Mutating a minibinder against a CASTOR ACT domain protein

The target is a CASTOR ACT domain-containing protein from Gammaproteobacteria, or possibly one domain of it. Its site comprises an exposed β-strand edge, the helix alongside and the adjoining face of the sheet.

Target sequence: MSKQTLQLHSTEFTIHSLDAVHNWLALEVVGPLGFSLTGIMANISGVLAKANISIFAISTYDTDYVLVKKQAINDAIKSLKKDGYNVIGDSL

Starting minibinder, 91 residues: RRLDEFDEAARALAASPPASPEDVADAFAAARSMRPPRFRSREEMLDEIEELTGIDLRPLIRRSRYVVVLQIDPNNGNAGVIAAEYEEEEE

Backbone model:
């Protein structure tokens, strides 16, 4: 039984940080949403933190997003799948 | 400016970067209990978030009046939080 499904978006986000420019990709929490979205984001963030992957966690009334550096996206997906998440997207 | 108060709150929360899933949940709860700056429109809110973070949230956010952005960097211990909302000006 898998946890929530995460949707990988194809849109790349360029973020300027401390003289660095990185492209980031967004994972959207799609469902199931029977859990608290705050708890879902806490677990996802913890999984990625244990994998030493930096993120932006974005919470909205609609749903939550996790932004991951493009160069780290494959490692992030592997870590999330090991923790029981399903990850989908056109670029997968 | 209102952004100065917002930036001060973000720096205060970053002083203790989240180290665990419980810390992340606490950071979101703390951000939601703050009185974030209220913008007059969605576009003004999103423009200011982009100014502060470099992130254009328009592709990700369609209807939400309230946004929390939490940065988590386990390598550097850097963390930050931004909360913002706008008043719905129905036309």

All structures and binding effects here are inferred by computation, not observed in experiments.

In the starting model, binder Val68, Leu70 and Ile72, on the first strand, form backbone hydrogen bonds with target Ser59, Ala57 and Ile55. The binder's second helix sets Pro21, Val24 and Phe28 against the target helix, while a binder loop lays Ile55, Leu57 and Leu60 across the sheet. Each step mutates the working design, the best one so far, and every mutation is in the binder.

1. For L60A+V67A, the predicted binding outlook is strongly negative. Binder Leu60 sits against target Phe13, Ala26 and Tyr65, with a backbone hydrogen bond to the tyrosine, and binder Val67 rests on target Thr60. The double mutant cannot be placed reliably on the target. Lost hydrophobic burial is a plausible cause, though the two truncations cannot be separated.

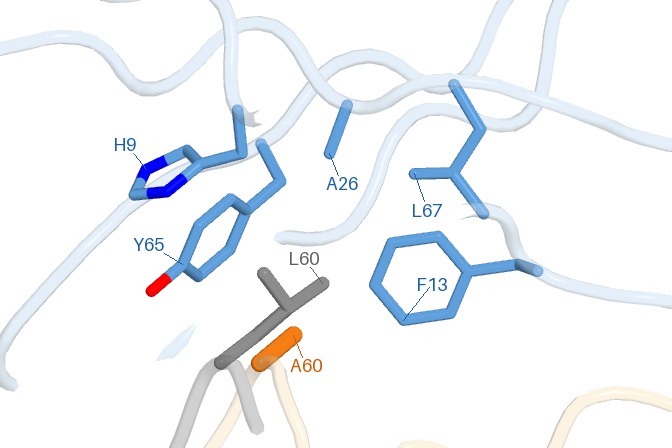
L60A beside target Phe13, Ala26 and Tyr65, with the old side chain gray, the new one orange and target residues blue. Here and below, any dashes link polar atoms that lie close in one sampled model; some don't hold up in repeat predictions, and the text doesn't count them.

2. The expected effect of F28M+D56E+V67L+Q71N is much weaker binding. Binder Phe28 covers target Met41, Ala57 and Ser59. Binder Val67 and Gln71 meet target Thr60 and Phe56, while binder Asp56 only grazes target Phe13. The mutant has no dependable docking arrangement. Trading a rigid ring for flexible methionine may loosen the packing, but any of the four could contribute.

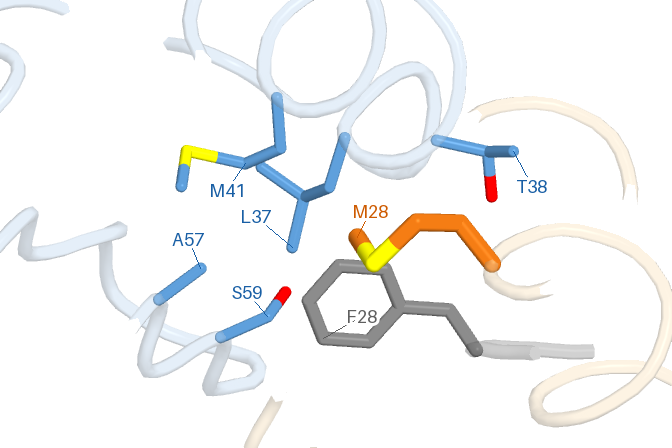
F28M with target Thr38, Met41, Ala57 and Ser59.

3. Relative to the working design, F28Y+V69R is predicted to make a poorer binder. Tyrosine adds a hydroxyl to the ring beside target Met41, and arginine puts a long, charged chain where valine lies on target Ile58. Both bring polar groups to largely nonpolar contacts, which may be why no convincing complex emerges.

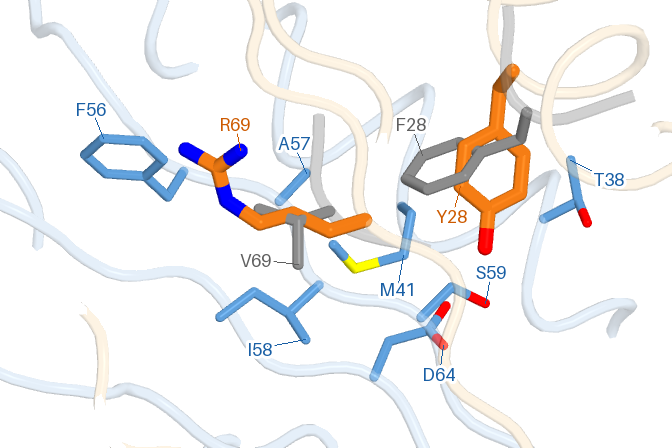
F28Y+V69R overlaid on the earlier design's pose, near target Met41, Ala57 and Ile58.

4. R63K+N75L probably binds about as well as the working design, by the prediction, and is not kept. Arginine and lysine at binder position 63 both just brush target Asp62. Binder Leu75 replaces a hydrogen bond to target Asn52 with packing against the same residue, suggesting that this bond is dispensable.

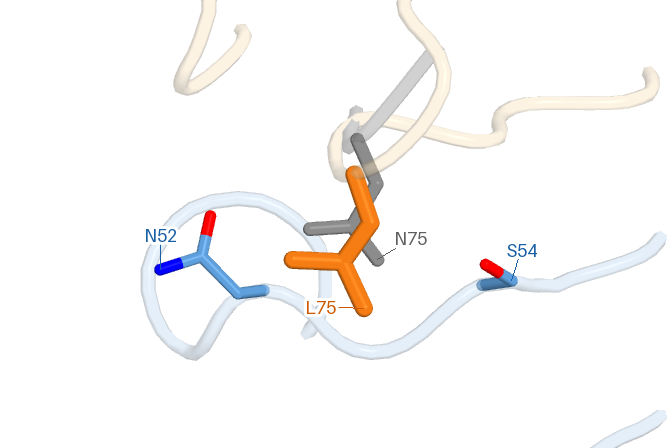
N75L with target Asn52 and Ser54.

5. A14R+V24I is computed to be favorable for binding, and both mutations enter the working design. Binder Ile24 lies against target Ala42 and Ser45, as valine does, and its extra carbon may fill the space over these small residues better. Binder position 14 has no persistent target contact, although an indirect contribution is possible. The gain comes even though binder Phe28 leaves target Ala57 and hydrogen bonds to target Asn52 and the Asp62 backbone disappear.

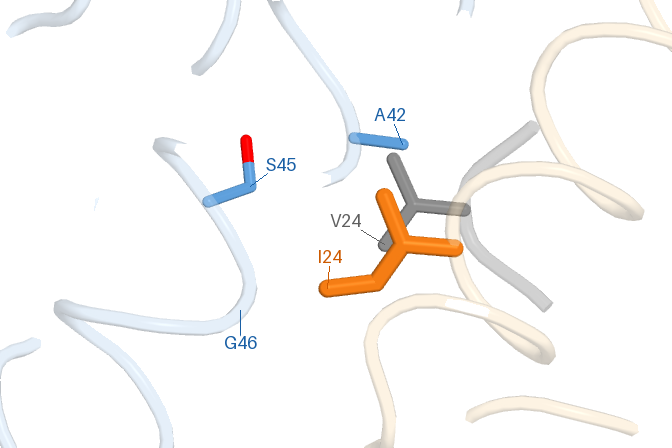
V24I with target Ala42, Ser45 and Gly46.

6. The modelled outlook for P21F+I55L+L60E+L70S is much weaker binding. Beforehand, binder Pro21 sits on target Gly46, and binder Ile55 on target Ile15, Phe56 and Leu67. Besides reshaping those side chains, the set brings a charge toward target Phe13 and Tyr65 and puts serine in the strand opposite target Ala57. No reliable pose remains. Burying binder Glu60 would be costly, but that is only one candidate explanation.

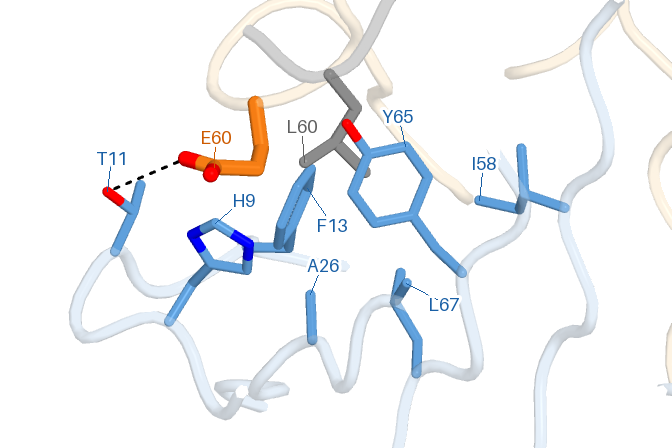
L60E with target Phe13, Ala26, Tyr65 and Leu67.

7. P21S+T53W+I55F+R63Y is expected to weaken binding greatly. Binder Thr53 and Arg63 only skim the target, whereas binder Ile55 nestles among target Ile15, Phe56 and Leu67. Large aromatics at binder positions 53 and 55 could crowd that patch, and serine removes the proline ring over target Gly46. The mutant's placement is too uncertain to check either idea.

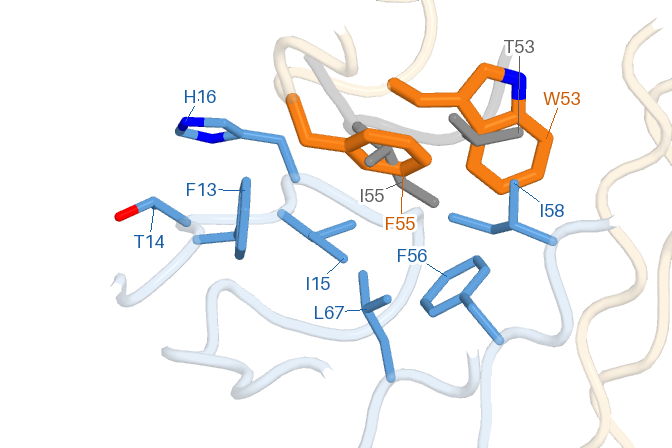
I55F+T53W with target Ile15, His16, Phe56 and Leu67.

8. Compared with the working design, P21A+A30S+I72L+V81A gives a poorer predicted binder. Binder Ala21 gives up the packing on target Gly46 and scarcely reaches target Ala42. Binder Leu72 keeps both backbone bonding and packing with target Ile55, and binder Phe28 gains contact with target Ala42 and Ala57. Binder positions 30 and 81 make no steady contact, so the cost may lie in the lost proline or within the binder's own fold.

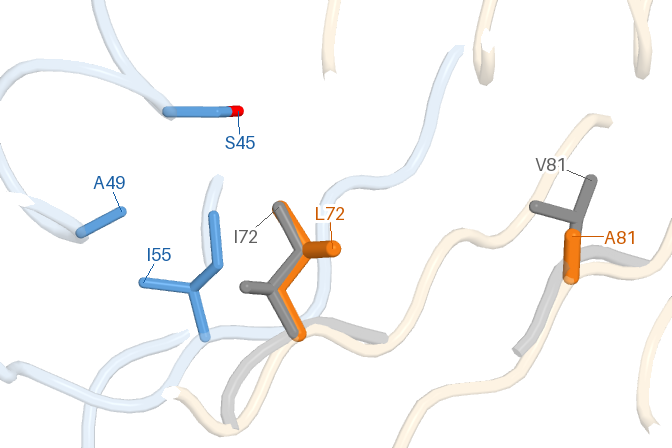
I72L+V81A with target Ser45, Ala49 and Ile55.

9. A25V+Q71I+D73Y+N75E probably binds far worse than the working design, according to the model. Locally it looks attractive: binder Val25 meets target Ala42, binder Ile71 stays on target Phe56, and binder Tyr73 trades a hydrogen bond to target Ser54 for packing on target Trp24, Ser54 and Phe56. Binder Glu75 bonds to that serine and forms a salt bridge with target Lys69. Elsewhere, hydrogen bonds from binder Arg32 to target Thr38 and from the binder Leu60 backbone to target Tyr65 vanish. The binder may have shifted, but the contacts do not readily explain so large a drop.

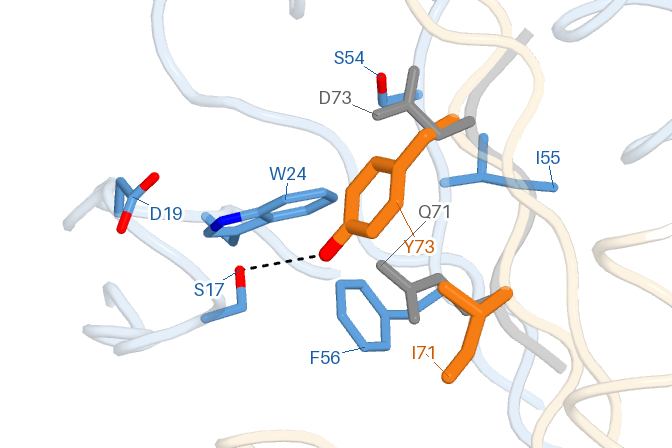
D73Y+Q71I with target Trp24, Ser54 and Phe56.

10. P59A+I61M+V69I+L70F is predicted to be highly unfavorable for binding. Binder Ala59 and Ile69 retain the contacts with target Phe13 and Ile58, and binder Phe70 still pairs with target Ala57. Binder Met61 loosens the contact with target Thr60, while some packing is gained elsewhere. These modest changes leave the size of the loss unexplained.

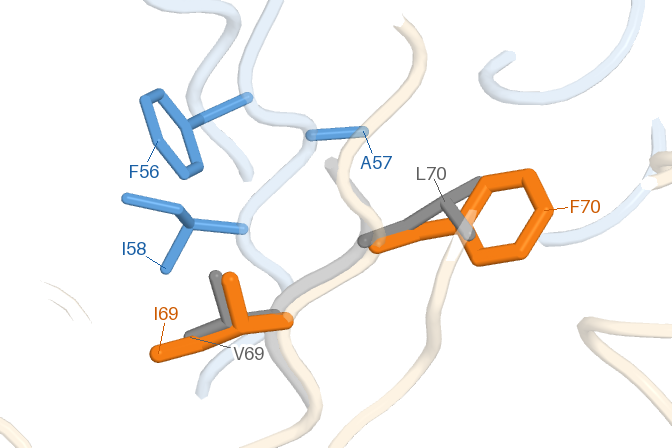
L70F+V69I with target Phe56, Ala57 and Ile58.

11. For P21L+F28Y+R63M+V69A, the computed binding outlook is very poor. Binder Phe28 now rests on target Thr38 and Met41, binder Pro21 on target Gly46 and binder Val69 on target Ile58, with binder Arg63 peripheral. The mutant finds no well-defined pose. Alanine would cover less of the target isoleucine, and tyrosine is again suspect, although, as in step 3, binder position 69 changes with it.

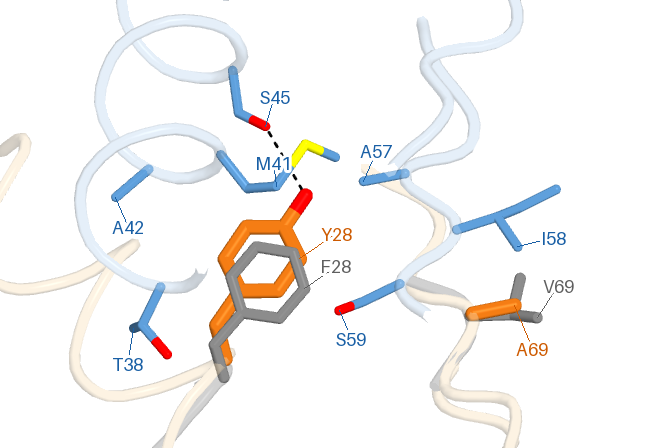
F28Y+V69A with target Thr38, Met41 and Ile58.

12. The predicted effect of D7R+S41T+Q71P+I72L is far weaker binding. Binder Asp7 and Ser41 have no lasting target contacts, but binder Gln71 and Ile72 lie against target Phe56 and Ile55. Proline lacks an amide hydrogen and restricts the backbone, so it could distort the pairing strand. No trustworthy complex is available to confirm this.

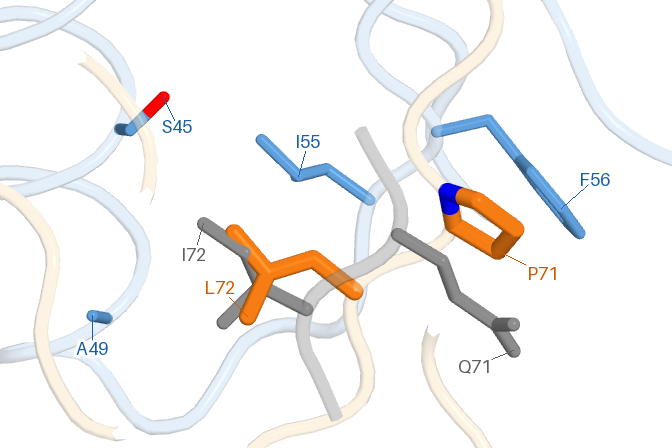
I72L+Q71P with target Ala49, Ile55 and Phe56.

13. Against the working design, I24V+Q71P is modelled as a much poorer binder. Both positions keep their target partners, but binder Arg32 loses its hydrogen bond to target Thr38 and binder Tyr66 leaves target Tyr61, while binder Phe28 picks up target Ala57 and Ser59. Valine merely restores the starting residue, so the strand proline is the likelier main cause, perhaps compounded by the reversion.

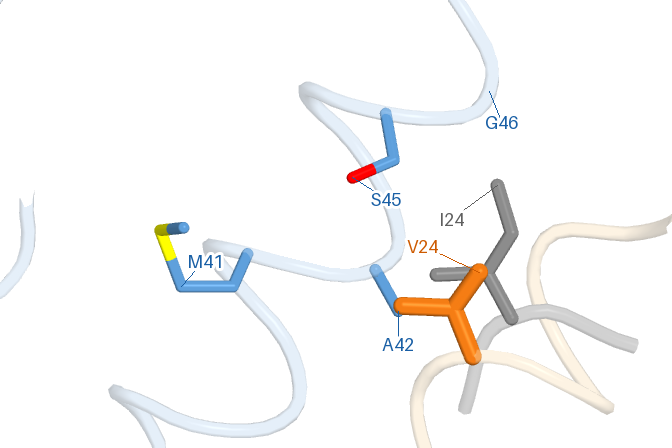
I24V with target Met41, Ala42, Ser45 and Gly46.

14. V69M+L70M is expected to bind worse than the working design. Binder Met69 still touches target Ile58, and binder Met70 keeps the backbone bond to target Ala57, so the contacts offer no clear reason. Flexible methionines may support the strand less well than the original valine and leucine.

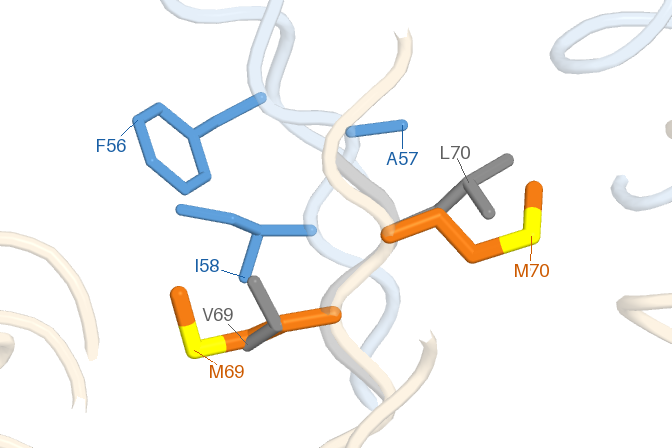
L70M+V69M with target Phe56, Ala57 and Ile58.

15. E43S+V68M+I72L+E88D is predicted to be favorable for binding, and all four mutations are carried forward. Binder Met68 keeps the backbone bond to target Ser59 and adds packing against it. Binder Leu72 preserves the contacts with target Ile55, although binder Ile61 slips off target Thr60. Binder positions 43 and 88 have no stable target contact. The methionine is an appealing explanation, but it is never tested alone.

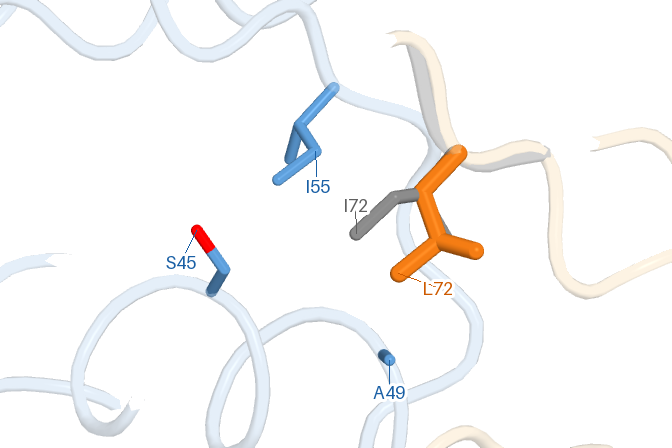
I72L with target Ser45, Ala49 and Ile55.

16. The binding outlook computed for F28S+I55V+L60S+P74S is strongly negative. Serines replace binder Phe28 over target Thr38 and Met41, binder Leu60 over target Phe13, Ala26 and Tyr65, and binder Pro74 against target Ala49 and Asn52 to Ser54. Valine also shortens the side chain facing target Ile15, Phe56 and Leu67. The model no longer settles on a pose, plausibly because so much nonpolar surface goes at once.

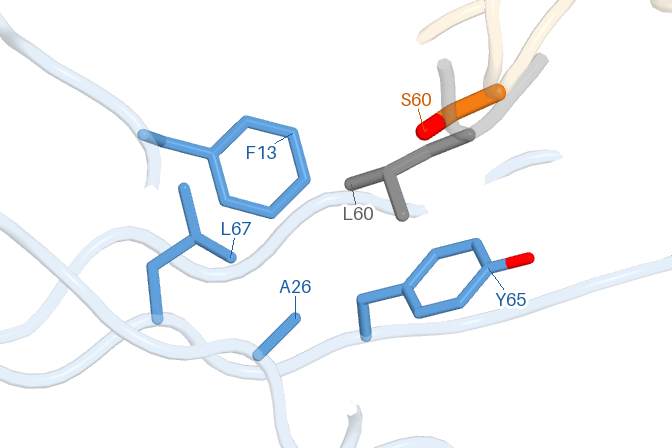
L60S overlaid on the earlier design's pose, with target Phe13, Ala26, Tyr65 and Leu67.

The best design overall comes from step 15 and carries A14R+V24I+E43S+V68M+I72L+E88D. It is predicted to bind far better than the start, with moderate confidence in the modelled interface.

Final sequence: RRLDEFDEAARALRASPPASPEDIADAFAAARSMRPPRFRSRSEMLDEIEELTGIDLRPLIRRSRYVMVLQLDPNNGNAGVIAAEYEDEEE

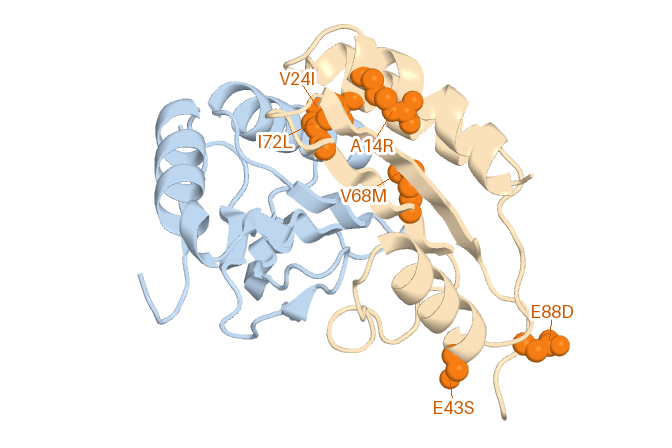
The final complex, with the target pale blue, the binder pale orange and side chains that differ from the start as orange spheres.

The predictions favor a binder that extends the target's sheet, pairing binder positions 68, 70 and 72 with target Ser59, Ala57 and Ile55. The preferred binder strand has Met68, Val69, Leu70, Gln71 and leucine or isoleucine at 72, followed by Asp73 bonding to target Ser54 and Pro74 packing beside it. Hydrophobic contacts flank this pairing. On one side, binder Pro21, Ile24 and Phe28 fit against the target helix. On the other, binder Ile55 covers target Ile15, Phe56 and Leu67, and binder Leu60 covers target Phe13, Ala26 and Tyr65. Binder positions 63 and 75 appear more tolerant.

The predictions disfavor proline in the pairing strand, small or polar replacements for binder Phe28 and Leu60, aromatic bulk around binder Ile55, and every replacement tried for binder Pro21, Val69 and Leu70. These preferences all come from combined mutations, so they are firmer for each patch than for any single residue.